Researcher: The target is a bacterial protein implicated in iron transport: MDDFDKDANKILEQLSHFFENFWADTDVDLFEDCLIVILPDGLQYLINKHGPTHQIWISSPFTGGHHFKQKQDTWIHTRTNEQLEHFLQHEKNNHAS

The starting antibody Fv, numbered sequentially along each chain, is: VH: EVQLVQSGRGLVRPGGSLRLSCAASGFTFSDYYMSWVRQGPGMGLEWVSTISVYEDTIYYVDSVKGRFTISRDNSKDTLFLHMTSLRAEDTAVYYCAKDLSRYSPGYGFDSWGQGTLVTVSS VL: DIVMTQSPSTLSASVGDRVTITCRASQSGNRKLAWYQQKPGKAPKLLMYKVSNLHTGVPSRFSGSGSGTEFTLTISSLQTDDFATYYCQKYHQGPYTFGPGTKVEIK

Co-folded model of the target and the binder:
Amino acid sequence: MDDFDKDANKILEQLSHFFENFWADTDVDLFEDCLIVILPDGLQYLINKHGPTHQIWISSPFTGGHHFKQKQDTWIHTRTNEQLEHFLQHEKNNHAS
Amino acid sequence: EVQLVQSGRGLVRPGGSLRLSCAASGFTFSDYYMSWVRQGPGMGLEWVSTISVYEDTIYYVDSVKGRFTISRDNSKDTLFLHMTSLRAEDTAVYYCAKDLSRYSPGYGFDSWGQGTLVTVSS
Amino acid sequence: DIVMTQSPSTLSASVGDRVTITCRASQSGNRKLAWYQQKPGKAPKLLMYKVSNLHTGVPSRFSGSGSGTEFTLTISSLQTDDFATYYCQKYHQGPYTFGPGTKVEIK
Repeated sequence: MDDFDKDANKILEQLSHFFENFWADTDVDLFEDCLIVILPDGLQYLINKHGPTHQIWISSPFTGGHHFKQKQDTWIHTRTNEQLEHFLQHEKNNHAS
Repeated sequence: EVQLVQSGRGLVRPGGSLRLSCAASGFTFSDYYMSWVRQGPGMGLEWVSTISVYEDTIYYVDSVKGRFTISRDNSKDTLFLHMTSLRAEDTAVYYCAKDLSRYSPGYGFDSWGQGTLVTVSS
Repeated sequence: DIVMTQSPSTLSASVGDRVTITCRASQSGNRKLAWYQQKPGKAPKLLMYKVSNLHTGVPSRFSGSGSGTEFTLTISSLQTDDFATYYCQKYHQGPYTFGPGTKVEIK
């Protein structure tokens, strides 16, 4: 297992805990290469490891696709430079019912 | 065939220490969260501790924090519980348990060891 | 921390009866709710996971339902093998919490 796989697995695990607190009755499934979150209204997030680019890809049902690359101990949005944690809080604040 | 084979029973005085082991076979041990669950005489089930696949996330029930240490050796497919400062209320059958889903906690324990009786008595 | 309760604590029933056991969580959260069966002297066995998914090899007379804070396990037609103690279990933010158990006894 390479360093990207280890670090990506850690972040998927941390994200699973984040989404567990997102809404009541969220359905959070963590697999080897991805995390699937089904919201109470049936919309879903897909978060996956993208090995070829060493990135975490997030498919938001609200805002579309987002790609994050690792910079030291953080994950940074490839287009906006937003930290992953801040992106997720923004998603929660803008779209949580 | 999934198997979890635990160490034998232990009799320990209060304040003593004991290390439980749980040997896994029939699945890729390193892919799964592992847990300890205990059951006192005539009592219900009580979750004790969980360790993640990479050993970086560990949880304990409040009553054992600072006294018990969960660990795993993925090269030997073995789960451990190191218990110190043992008390009479720690008397129980201790089960090791495997979470159902690869890499994911919280689905439920689909495989259990045979149980190890730990008796803490004067 | 989540507190789990179960009702009833003991249930007397006959073979063929429909049995319903209720589990309540102190707060809403994810759907990581499991059910176990335990017979004396034996390790628990997983029956249901994620509220309503039947574990492999479990008879179809078992079913689970619920949402929010209230979840049920139903045995549609009780069999002799089903006299046992049943526990629910909730996962929330790392810790697992078992309910106190429901003993199903022969009437």

Modeller: Every structure and outcome here is a computational prediction, with no assay behind it.

Researcher: What do heavy Y33F and light G29T do together?

Modeller: Predicted binding is weaker, and no reliable pose emerges. Heavy Tyr33 hydrogen-bonds to target Glu13, and phenylalanine lacks its hydroxyl. Light Gly29 makes a backbone hydrogen bond with target Asp25, which the less flexible threonine might disturb. Either substitution could be responsible.

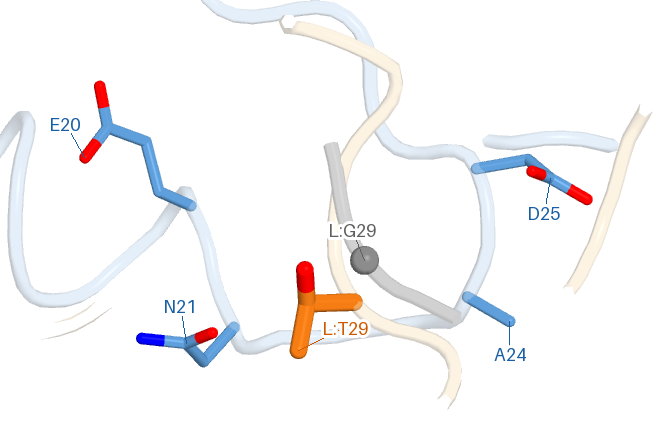
Light G29T near target Glu20, Asn21, Ala24 and Asp25, with the old residue gray, the new one orange and the target's residues blue. Each close-up shows one of several predicted models, with close polar atoms joined by dashes; the text goes by what most predictions agree on, which may be fewer bonds.

Researcher: How about heavy T57R with light N30S and K32M?

Modeller: This candidate underperforms the start in silico. Originally, light Asn30 rests against target Glu20, while heavy Thr57 and light Lys32 only graze the target. Serine may be too short to keep that contact, but the new placement is too uncertain to tell.

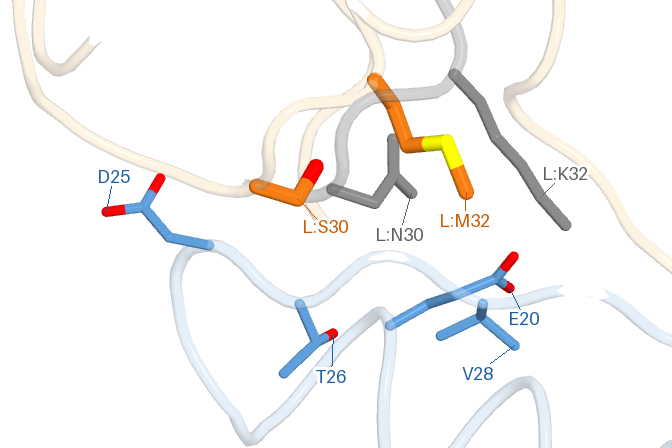
Light K32M and N30S beside target Glu20, Asp25, Thr26 and Val28.

Researcher: And heavy V53T with heavy S104I?

Modeller: The predicted effect is positive, so both carry forward. Heavy Val53 has no steady contact, whereas the similarly sized threonine adds a hydroxyl and hydrogen-bonds to target Glu13. Heavy Ser104 lies against target Leu30, and its replacement meets target Leu35, a plausible hydrophobic match. The pose also shifts: heavy Tyr33 gains a hydrogen bond to target His17, and heavy Tyr103 leaves target Phe31 and Glu32. Neither substitution can take sole credit.

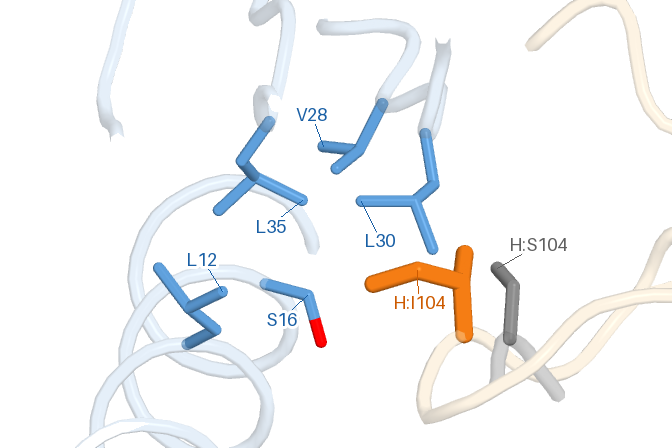
Heavy S104I among target Leu12, Ser16, Val28, Leu30 and Leu35.

Researcher: What happens with light Y91K and P95R?

Modeller: That is a poorer predicted binder than the best design so far. Light Tyr91 sits against target Glu20 and hydrogen-bonds to it. Lysine forms a salt bridge instead, which may not make up for the ring. Light Lys32 and Gln93 also lose hydrogen bonds to the target backbone. Light position 95 has no steady contact either way.

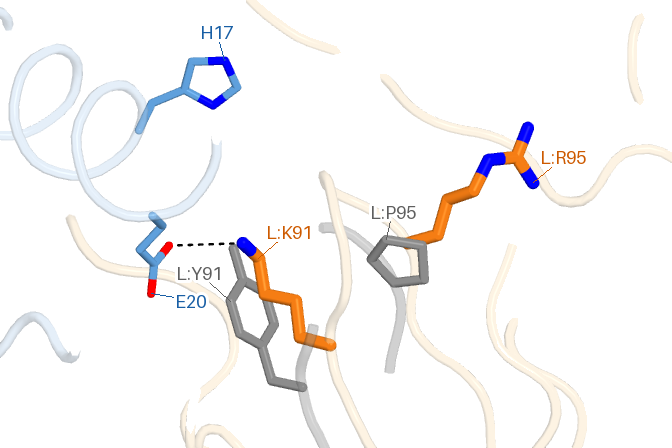
Light Y91K and P95R with target His17 and Glu20.

Researcher: Suppose light Y91K comes with heavy T57I and S101R.

Modeller: Predicted binding is far weaker, with no dependable pose. The tyrosine that engages target Glu20 is again removed, while heavy Thr57 and Ser101 only brush target His17 and Leu30, respectively, beforehand. This candidate cannot separate the three effects.

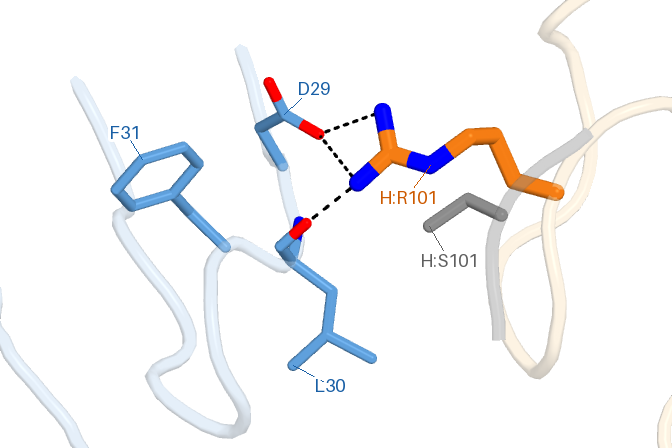
Heavy S101R near target Asp29, Leu30 and Phe31.

Researcher: And heavy S101R alone?

Modeller: It has a large negative predicted effect, and the complex is again uncertain. Serine's faint contact with target Leu30 does not explain that. Perhaps a long, charged arginine cannot be accommodated beside this hydrophobic residue.

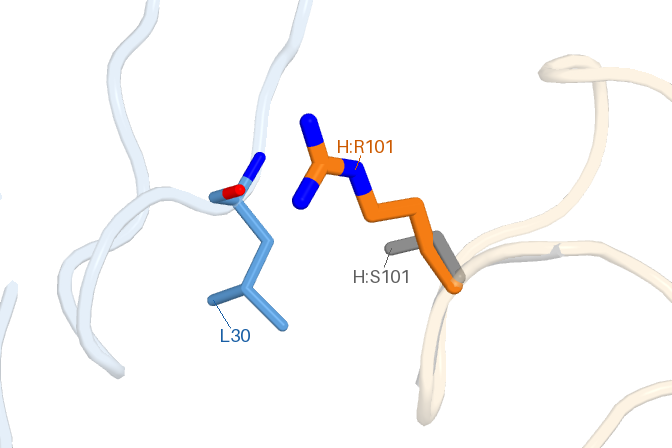
Heavy S101R laid onto the earlier design's pose, beside target Leu30.

Researcher: What about heavy R102L with light R31I?

Modeller: The pair is predicted to weaken binding greatly. In the best design so far, heavy Arg102 forms a salt bridge with target Asp33, and light Arg31 grazes target Asp27. Removing two positive charges near acidic residues may be costly, though there is no trustworthy new pose to inspect.

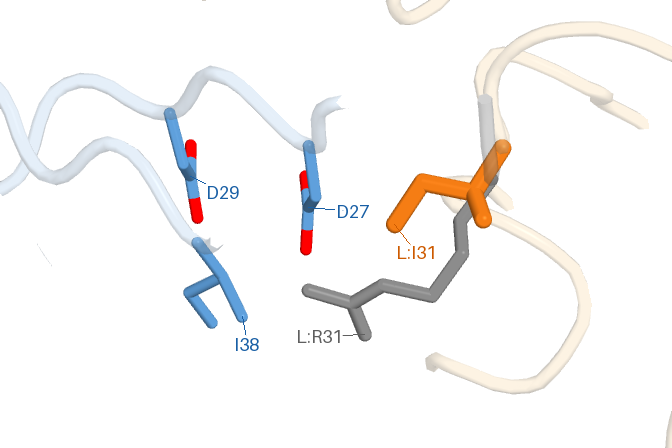
Light R31I near target Asp27, Asp29 and Ile38.

Researcher: How does heavy P105Y fare?

Modeller: It underperforms badly in silico and cannot be placed with confidence. Heavy Pro105 hardly meets target Glu20, so lost contact explains little. Proline may shape the CDR-H3 loop, or tyrosine may be too bulky.

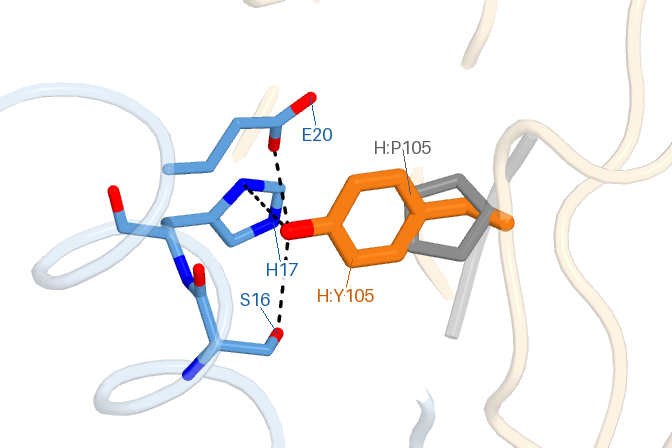
Heavy P105Y with target Ser16, His17 and Glu20.

Researcher: And heavy S101G plus heavy Y107M?

Modeller: This is a much poorer predicted binder, without a settled pose. Heavy Tyr107 lies against target Asp29 and hydrogen-bonds to both it and the backbone of target Leu30. Methionine has no hydroxyl for those bonds. Glycine in place of the lightly contacting heavy Ser101 might also loosen the loop.

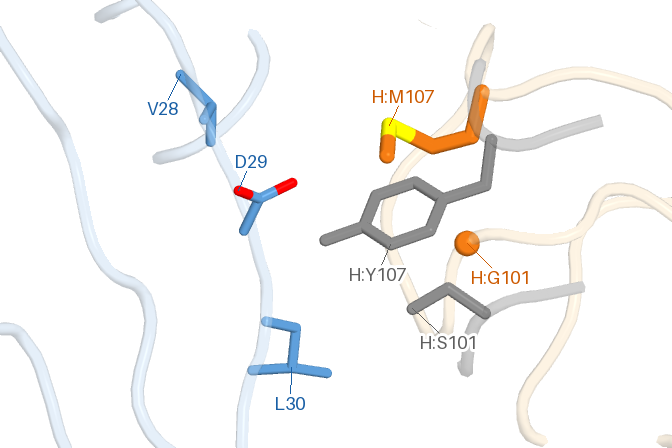
Heavy Y107M and S101G beside target Val28, Asp29 and Leu30.

Researcher: What comes of heavy E55G, T57I and R102K?

Modeller: Predicted binding is stronger, and all three are kept. Heavy Ile57 settles against target His17, which threonine only brushes, so the added nonpolar surface may help. Heavy position 55 has no steady contact before or after. Heavy Lys102 gives up arginine's salt bridge to target Asp33 and merely grazes target Leu30, while heavy Tyr33 loses its bond to target His17. The contacts therefore explain the gain only partly.

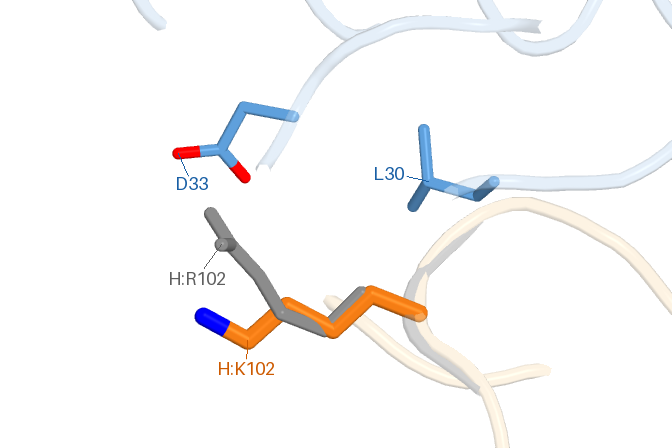
Heavy R102K near target Leu30 and Asp33.

Researcher: How about heavy S101V with light N30Y and G94A?

Modeller: The predicted effect is strongly negative, leaving the placement unresolved. Beforehand, light Asn30 rests on target Asp27, heavy Ser101 skims target Leu30, and light Gly94 skims target Glu20. Each replacement is larger, so crowding is possible at any of them.

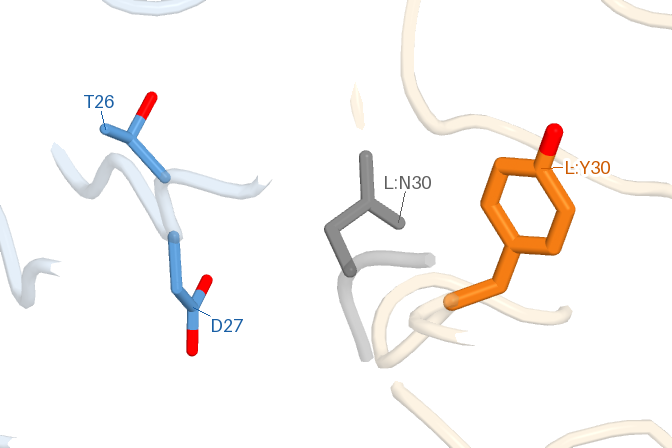
Light N30Y beside target Thr26 and Asp27.

Researcher: And heavy S52V, T53W and P105Y?

Modeller: Predicted binding is much weaker, with no reliable pose. Tryptophan removes the heavy Thr53 hydroxyl that suits target Glu13, and valine replaces heavy Ser52 at the edge of that contact. Heavy Pro105 has no steady contact here, but P105Y already underperforms alone and could account for the drop.

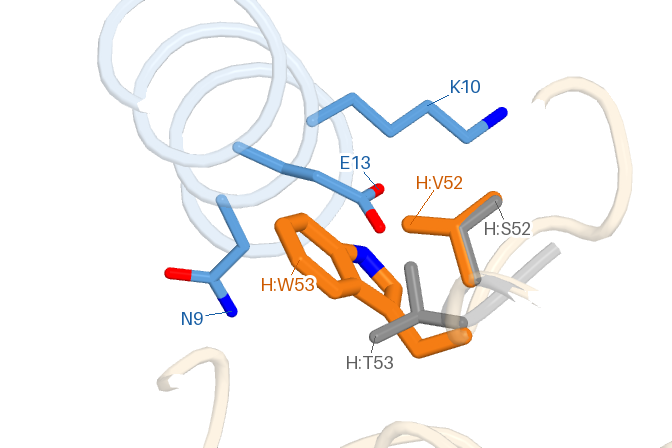
Heavy T53W and S52V laid onto the earlier design's pose, near target Asn9, Lys10 and Glu13.

Researcher: What does light P95R do by itself?

Modeller: It outperforms the best design so far in silico and carries forward. Neither proline nor arginine steadily touches the target, so contacts do not explain why. A change in loop shape or longer-range attraction to the acidic target is conceivable. The result points to light Y91K as the liability in their earlier pairing, although the background differs.

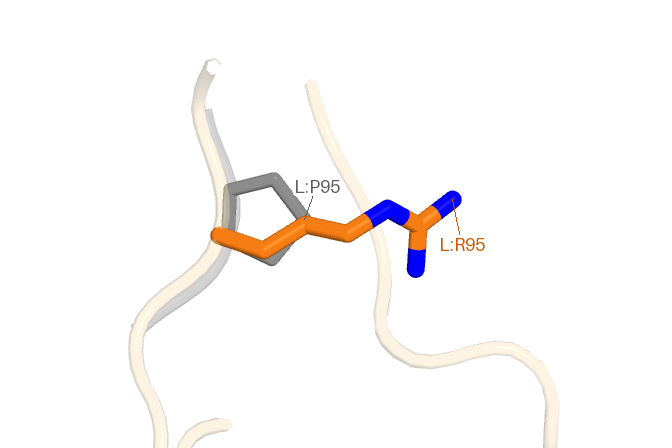
Light P95R, with no target residue close enough to be drawn.

Researcher: What about heavy L100P with light Y91K and Q93R?

Modeller: Together they are predicted to weaken binding sharply, and the pose becomes uncertain. They replace light Tyr91, which bonds to target Glu20, and light Gln93, which bonds to that residue's backbone. Heavy Leu100 has no steady contact, but proline could distort its loop.

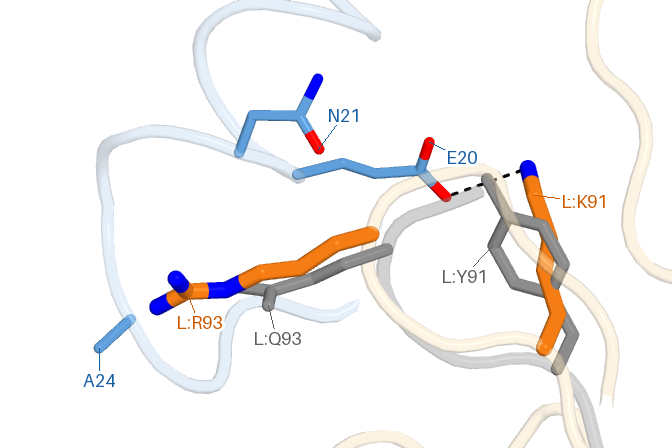
Light Q93R and Y91K near target Glu20, Asn21 and Ala24.

Researcher: And light Q93R with heavy F109W?

Modeller: Predicted binding is essentially unchanged, so neither is kept. Light Arg93 preserves glutamine's hydrogen bond to the backbone of target Glu20 and adds one to the backbone of target Trp23. Heavy position 109 makes no steady contact in either form. An extra hydrogen bond need not improve a design.

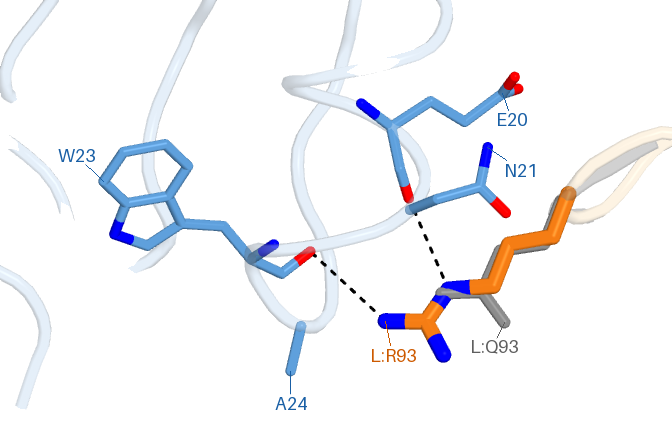
Light Q93R with target Glu20, Asn21, Trp23 and Ala24.

Researcher: Which design is best overall?

Modeller: The one with heavy V53T, E55G, T57I, R102K and S104I, plus light P95R. It is a far better predicted binder than the start, with a moderately confident interface: VH: EVQLVQSGRGLVRPGGSLRLSCAASGFTFSDYYMSWVRQGPGMGLEWVSTISTYGDIIYYVDSVKGRFTISRDNSKDTLFLHMTSLRAEDTAVYYCAKDLSKYIPGYGFDSWGQGTLVTVSS VL: DIVMTQSPSTLSASVGDRVTITCRASQSGNRKLAWYQQKPGKAPKLLMYKVSNLHTGVPSRFSGSGSGTEFTLTISSLQTDDFATYYCQKYHQGRYTFGPGTKVEIK

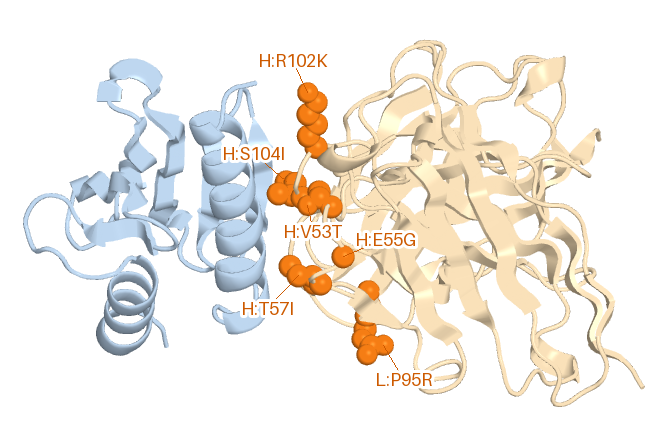
The whole final complex, with the target pale blue, the binder pale orange and side chains that differ from the start as orange spheres.

Researcher: What does this target want from a binder?

Modeller: Along the target's helix, the predictions favor hydroxyl-bearing side chains: heavy Tyr33 and Thr53 at target Glu13, heavy Tyr59 at target His17, and light Tyr91 at target Glu20. Heavy Ile57 adds nonpolar contact with that histidine. Along the target's strand, they favor hydrophobic heavy Ile104 against Asp29 and Leu30, hydrogen bonds from heavy Tyr107, and the positive charge of light Lys50 at target Asp29. Arginine is also favored at light position 95, without steady contact.

The clearest substitutions to avoid are heavy S101R and P105Y, which put bulky residues at CDR-H3 positions with little target contact. The predictions also disfavor replacing heavy Tyr33, heavy Tyr107 or light Tyr91, or making heavy position 102 and light position 31 both hydrophobic, though that evidence comes only from combined substitutions.